The target is an S24/S26 family peptidase from Aureispira, possibly a single domain of it: MNNLAFYIQGNSMAPTISNGDMVICRELEPFESIEENELYAIITTSGIVMVKRIQKVRRNGNSQIIQLKLADDNQPEKSAFKIPTCNIRTLLKVEEKLTATA

The starting design was an 82-residue minibinder: GSEEEPRITFEFTDEAEERMHRAMKEDEELKGLSEDEIVEKLAEKLGPELKKNVSGPGVTDELIDKQLKVLLRHFWRKAQAQ

Backbone model:
Amino acid sequence: MNNLAFYIQGNSMAPTISNGDMVICRELEPFESIEENELYAIITTSGIVMVKRIQKVRRNGNSQIIQLKLADDNQPEKSAFKIPTCNIRTLLKVEEKLTATA
Amino acid sequence: GSEEEPRITFEFTDEAEERMHRAMKEDEELKGLSEDEIVEKLAEKLGPELKKNVSGPGVTDELIDKQLKVLLRHFWRKAQAQ
């Protein structure tokens, strides 16, 4: 499995993840379920990297996941937006947070 | 575009992490060194490989090296806890 460690700039996920923290993320296994209300790193097909809370998973009539509702922890209702899964290249679960200060 | 700030990304496999963990437990050169000294030595030994896959726009080498040491300190502490 591939793992990624991301250095975080910004406060969108505050207070859960603060500016200057590093998060260690594990790529999901095939067919691994997505846990609603948990933290994930998302790499889009255009290469944009973001860390968000998945509030909701939407499925089609064949139980295929087609859309995720993502939110920032600092403004969970105001920040919420939806992304189709066809725009997601990689989904990773946030496993650990490393605090910026020594 | 994204609303995300520039980020540093370190990419590593489970196998690479396991190799680093084992080396950290078995390396005689690290005996007797402080944690800070160990992290500096690990950055010299492992840094080139870990930075081989590093990505992130608009960041300095200084910031990359600082964050690499944060990551290596974490791996060292995990190795000692086992």

The site consisted largely of target strands. The binder's first strand paired with the target's N-terminal stretch, making backbone hydrogen bonds from binder I8, F10 and F12 to target Y7, A5 and N3. The binder's third helix lay against target A5, Y7, M22, I24, E96 and L98. All structures and binding outcomes here were computed, not measured.

## Step 1: F10->H

Binder F10 paired with the backbone of target A5 and packed against A5 and M22. Substituting histidine was predicted to diminish binding, and the starting design was kept. The variant had no reliable docked position. A smaller, more polar ring probably suited this nonpolar patch less well.

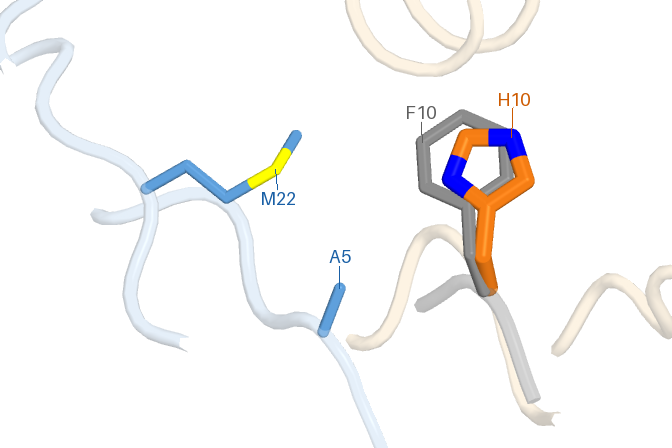
F10->H beside target A5 and M22, with the old side chain gray, the new one orange and target residues blue. Dashes in these pictures mark polar contacts in a single prediction; the text follows the consensus of the predictions, so the two can differ.

## Step 2: F12->Y

Binder F12 hydrogen-bonded to the backbone of target N3 and rested on N3 and L4. With tyrosine there, the predicted effect was negative, and the substitution was dropped. Y12 held on to N3 but left L4. Binder I8 and L63 also came off target Y7, and binder F10 lost its packing on target A5. New hydrogen bonds to target Q9 and N2 apparently did not make up for the looser fit.

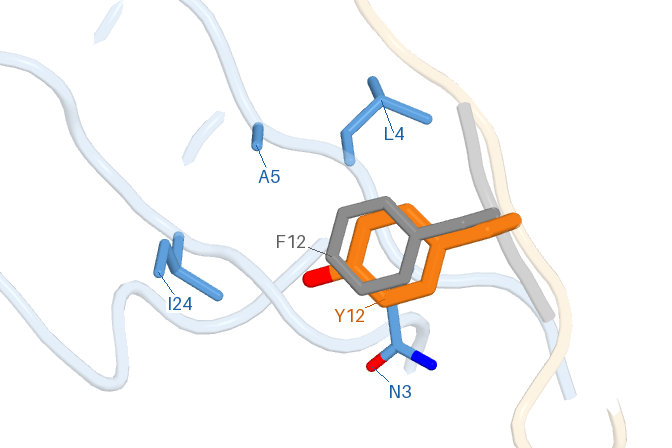
F12->Y with target N3, L4, A5 and I24.

## Step 3: G1->N, S2->D, E11->D

Binder G1 and S2 had no stable contact with the target, while E11 lay on target L4. Together these substitutions left predicted binding about level and were not kept. Binder N1 only grazed target D72, D2 found no steady partner, and D11 retained both the negative charge and the L4 contact. Elsewhere, binder D14 lost its hydrogen bonds to target M1 and N3, and binder F75 replaced H74 against target I24.

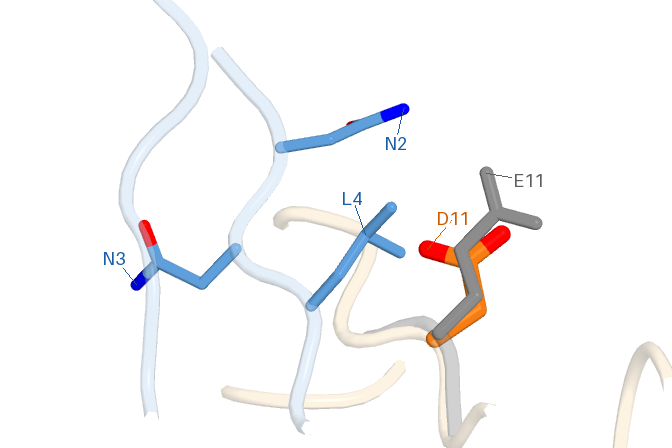
E11->D with target N2, N3 and L4.

## Step 4: I8->V, D14->E, Q67->L

Binder I8 and Q67 both packed on target Y7, and D14 hydrogen-bonded to target M1 and N3. The variant was neither a better nor a poorer predicted binder, so the starting design stayed. V8 preserved the Y7 contacts and L67 added target M22. E14 merely brushed the target, though binder E17 picked up a hydrogen bond to target N3. Gains and losses may have cancelled.

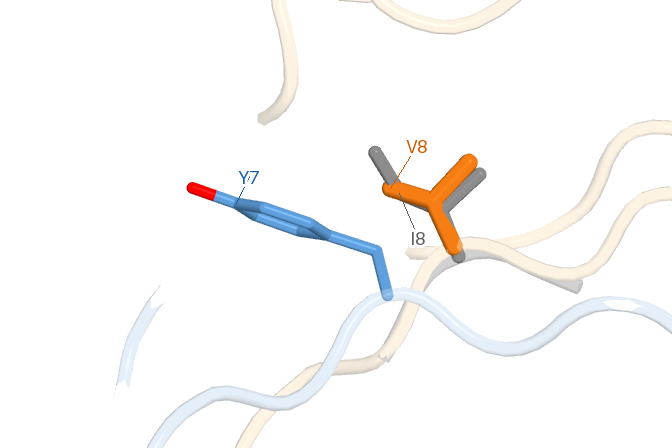
I8->V with target Y7.

## Step 5: F10->D

Aspartate replaced the binder ring that covered target A5 and M22. This was predicted to diminish binding sharply and was discarded. No dependable arrangement of the complex emerged. The likely cost was both losing the ring and placing a charge against nonpolar side chains.

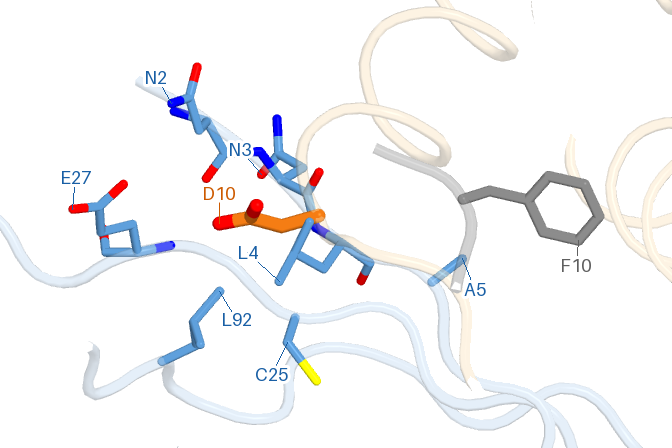
F10->D laid onto the earlier design's pose, with target residues including N3, L4 and A5.

## Step 6: F10->H, E11->N, K78->Y

Binder F10 sat on target A5 and M22, E11 touched target L4, and K78 formed a salt bridge with target E96. The predicted effect was strongly negative, and nothing was carried forward. The variant could not be docked with confidence. Histidine at position 10 had already been unfavorable alone, and removing two charged side chains may have added to the damage.

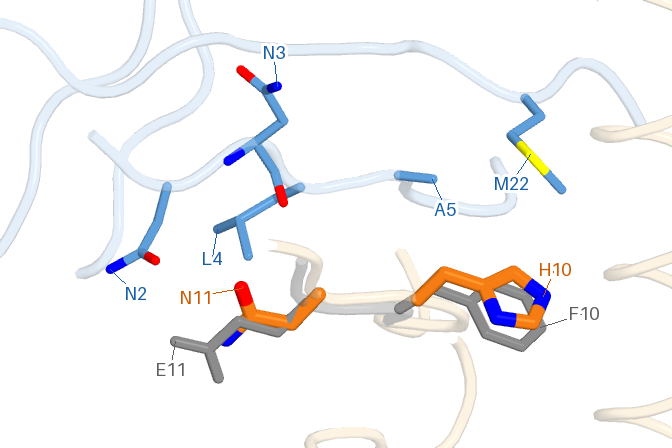
F10->H and E11->N with target N2, N3, L4, A5 and M22.

## Step 7: R7->E, F10->L, E11->R

Binder R7 lay just within reach of target Y7, Q9 and V49, F10 packed on target A5 and M22, and E11 on target L4. The result was a far poorer predicted binder and was set aside. Its placement on the target was uncertain. With two charge reversals alongside the loss of the ring, no one substitution could be blamed.

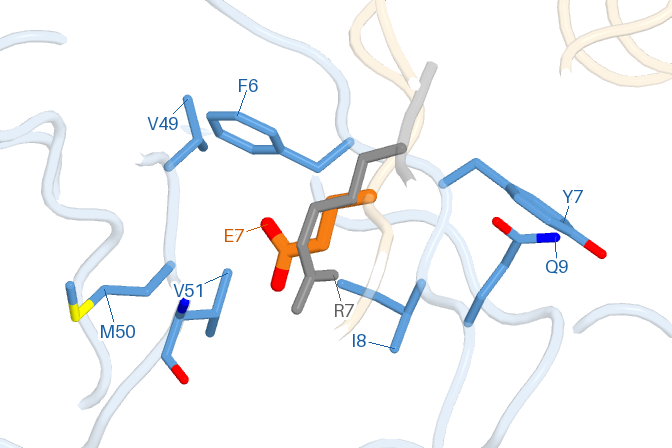
R7->E with target residues including Y7, Q9 and V49.

## Step 8: F75->L

Binder F75, in the third helix, made no lasting contact with the target. Leucine there was predicted to boost binding, and this variant became the best design so far. L75 had no steady target partner either, so its contacts did not explain the gain.

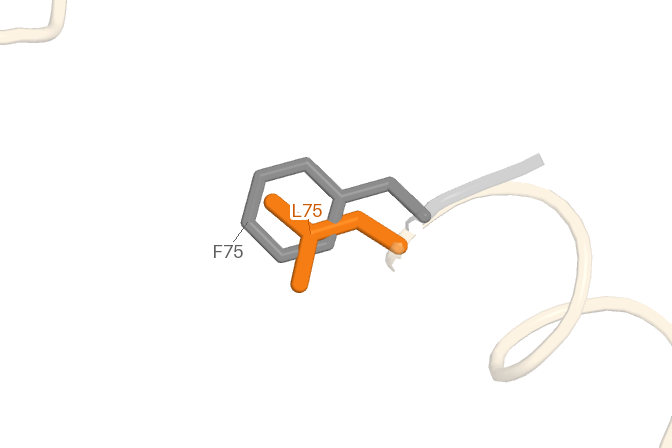
F75->L, with no target residue close enough to be drawn.

## Step 9: R7->I

In the design carrying L75, binder R7 paired with the backbone of target Y7 and both packed on and hydrogen-bonded to target Q9. Isoleucine made no real difference to predicted binding, and arginine was retained. I7 kept the backbone pairing and packed on Y7 and Q9. The hydrogen bond to Q9 thus seemed replaceable by a nonpolar contact.

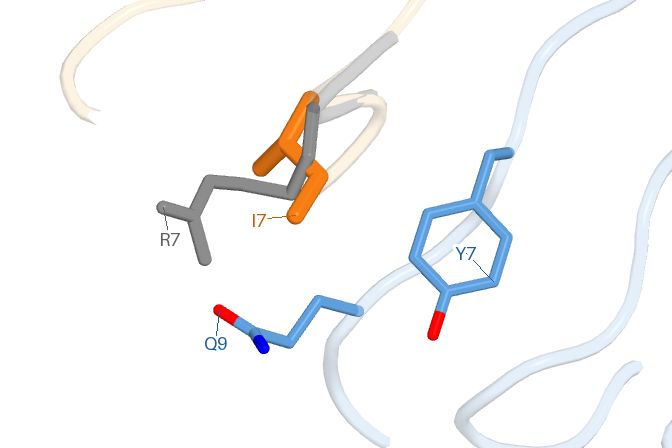
R7->I with target Y7 and Q9.

## Step 10: E11->Q

Binder E11 now hydrogen-bonded to target N2 as well as lying on L4. The glutamine variant was a poorer predicted binder and was not adopted. Q11 still touched L4, but the N2 bond was gone, and binder H74 came away from target I24. Since the side chains are nearly the same size, the loss of the carboxylate, a stronger hydrogen-bond acceptor than an amide, was the likely cause.

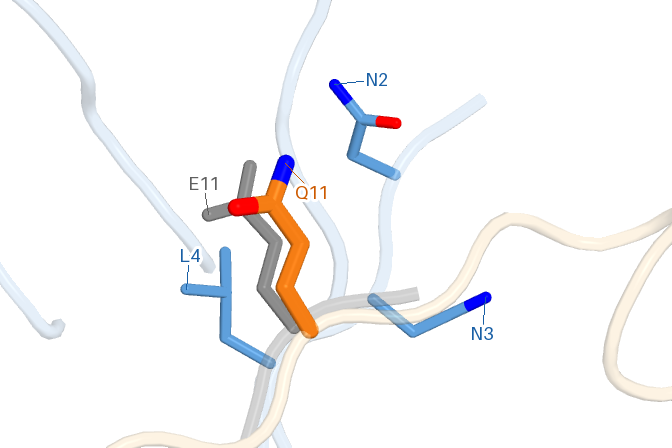
E11->Q with target N2, N3 and L4.

## Step 11: Q67->V

Binder Q67 rested against target Y7 from the third helix. Valine was predicted to diminish binding, so glutamine stayed. V67 touched both Y7 and target M22, while binder F10 lost its packing on target A5. The same shifts had accompanied leucine in step 4 without a net penalty, so valine's branching near the backbone, which helices tolerate poorly, may have mattered more.

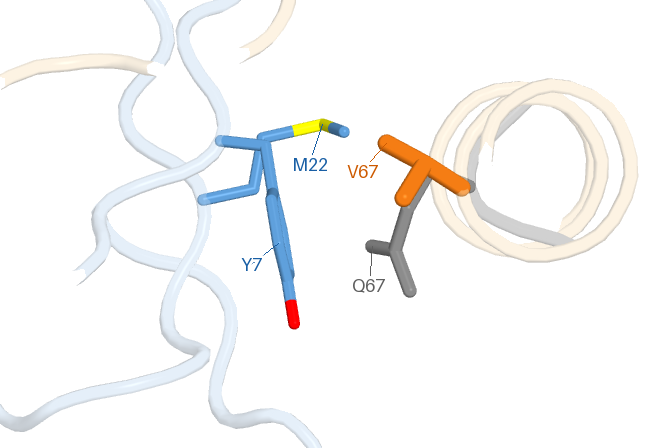
Q67->V with target Y7 and M22.

## Step 12: I8->M, E11->N, L71->P

Binder I8 paired with and packed on target Y7, E11 contacted target N2 and L4, and L71 covered target A5, M22 and I24. The combination had a large negative predicted effect and was rejected. No trustworthy complex was obtained. Proline was a natural suspect, since it disrupts helices and here displaced a central nonpolar contact, but it was not tried alone.

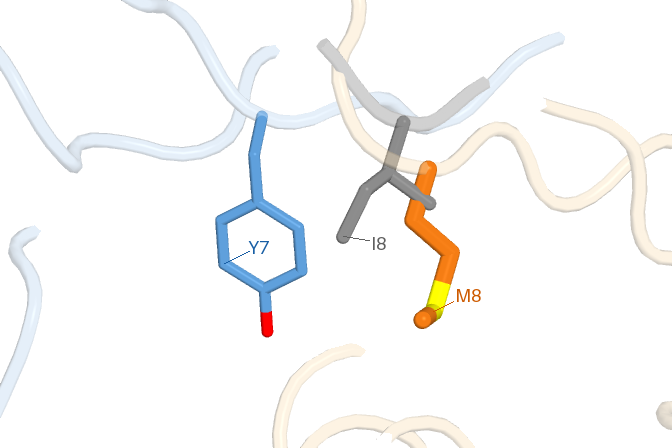
I8->M with target Y7.

## Step 13: E11->N

Asparagine alone replaced binder E11, the partner of target N2 and L4. The predicted effect was negative, leaving the best design so far unchanged. Binder N11 lay on L4 without bonding to N2, just as glutamine had. Both amides had now fallen short, whereas aspartate was tolerated among the substitutions of step 3, suggesting a preference for negative charge.

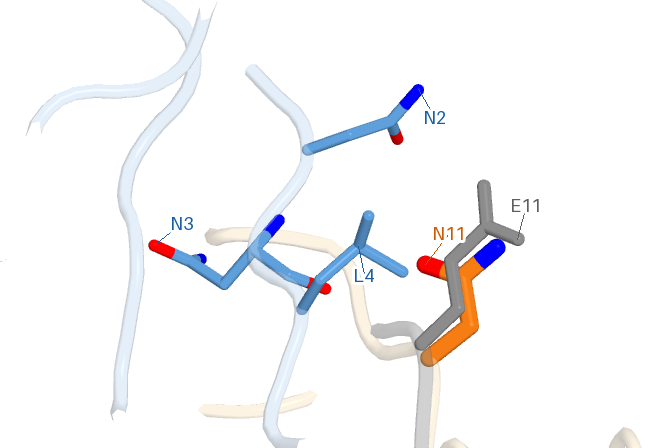
E11->N with target N2, N3 and L4.

## Step 14: E4->S

Binder E4, in the loop before the first strand, packed on target G10 and hydrogen-bonded to target S12. Serine gave a better predicted binder, which became the best design so far. S4 hydrogen-bonded to the backbone of target G10, S12 and M13 and to the S12 side chain. Binder S2 gained backbone bonds with target N11 and S12, and binder E3 formed a salt bridge with target K52. The small hydroxyl side chain probably fitted into the target loop, letting the binder's N-terminus settle alongside.

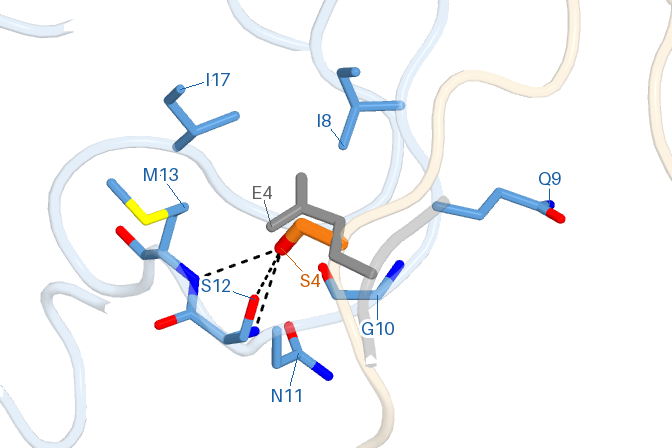
E4->S with target residues including G10, N11, S12 and M13.

## Step 15: F10->M, E11->Y, V70->D

Binder F10 packed on target A5 and M22, E11 engaged target N2 and L4, and V70 lightly touched target M22 and L98. These substitutions were predicted to diminish binding greatly, and none was kept. M10 retained the backbone bond but not the packing, and Y11 lost the N2 bond. D70 lay on target M22 and hydrogen-bonded to target Y7, while binder I8 lost its pairing and packing with Y7. Disturbed strand pairing and a charge on the nonpolar patch could both have contributed.

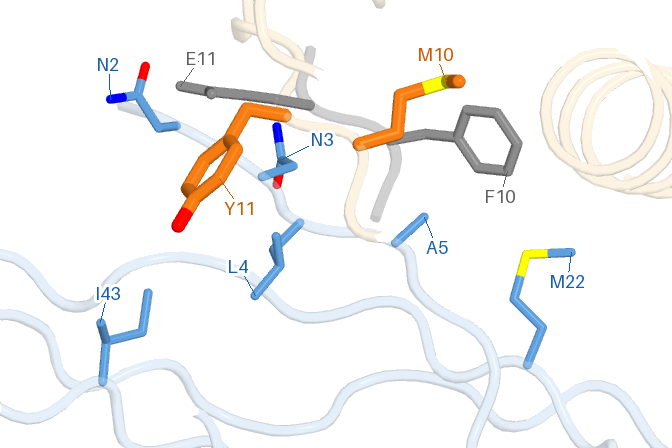
F10->M and E11->Y with target residues including N2, L4, A5 and M22.

## Step 16: L63->E

Binder L63 packed against target Y7. Predicted binding was essentially unchanged with glutamate, and leucine was kept. E63 scarcely reached Y7, and binder D14 lost a salt bridge with target R26. Neither contact appeared essential.

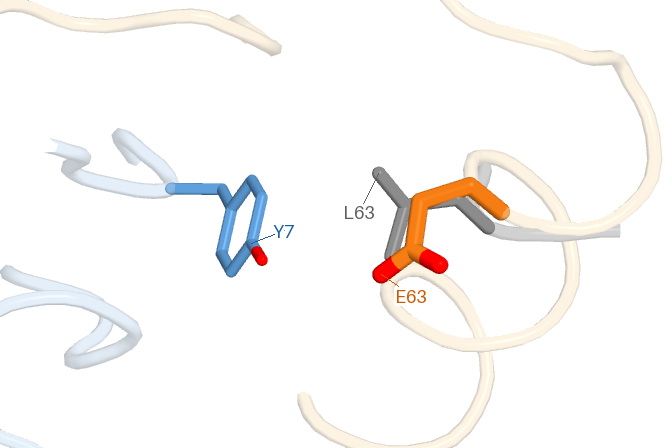
L63->E with target Y7.

## Step 17: E5->R, F12->Y, H74->Y

Binder E5 and F12 paired with the backbone of target Q9 and N3, respectively. H74 packed on target I24, E96 and L98 and hydrogen-bonded to E96. The predicted effect was positive, and all three substitutions were carried forward. R5 and Y12 preserved the pairing. Y74 covered the same residues as histidine without the hydrogen bond, and binder K78 lost its salt bridge with target E96. Binder E3 no longer sat near the like-charged target D72.

Less repulsion or a larger ring at position 74 may have helped, but no substitution could be credited individually. F12->Y had been unfavorable alone in the starting design, so it was either suited to the new context or outweighed.

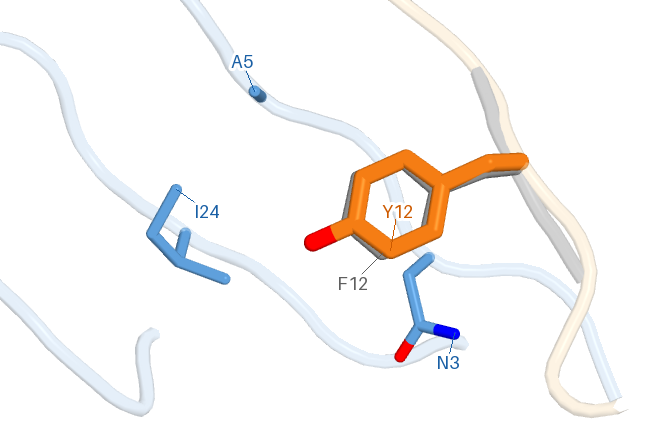
F12->Y with target N3, A5 and I24.

## The final design and the target's preferences

The best design overall came from step 17: GSESRPRITFEYTDEAEERMHRAMKEDEELKGLSEDEIVEKLAEKLGPELKKNVSGPGVTDELIDKQLKVLLRYLWRKAQAQ

It carried E4->S, E5->R, F12->Y, H74->Y and F75->L. It was a far better predicted binder than the starting design, and its interface was modelled with confidence.

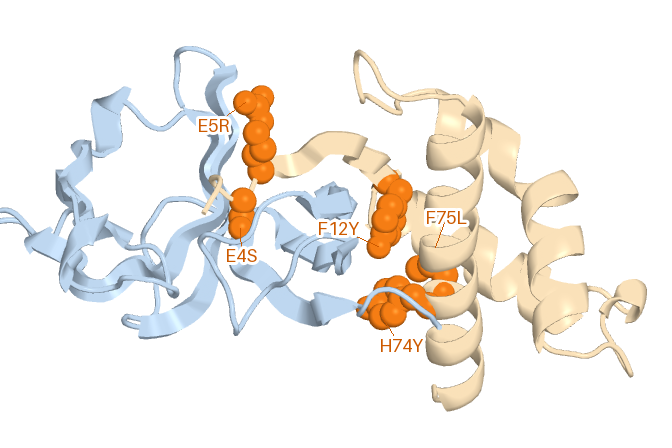
The whole final complex, with the target pale blue, the binder pale orange and side chains that differ from the start as orange spheres.

The predictions favored a binder strand paired along the target's N-terminal stretch from N3 to Q9. On that strand they favored phenylalanine at binder position 10, over target A5 and M22, and an acidic residue at 11, beside target N2 and L4. Ahead of the strand, they preferred a small hydrogen-bonding serine at binder position 4, against the target loop from G10 to M13.

In the third helix, the best models placed nonpolar or aromatic side chains, binder V70, L71 and Y74, over target A5, M22, I24 and L98. Leucine was preferred to phenylalanine at binder position 75 for reasons that remained unclear, while positions 7 and 63 each tolerated a very different side chain.

The predictions disfavored polar or charged residues at binder position 10, amides at 11 and valine at 67. Leucine or methionine at 10, aspartate at 70 and proline at 71 also looked best avoided, though each appeared only in combination with other substitutions.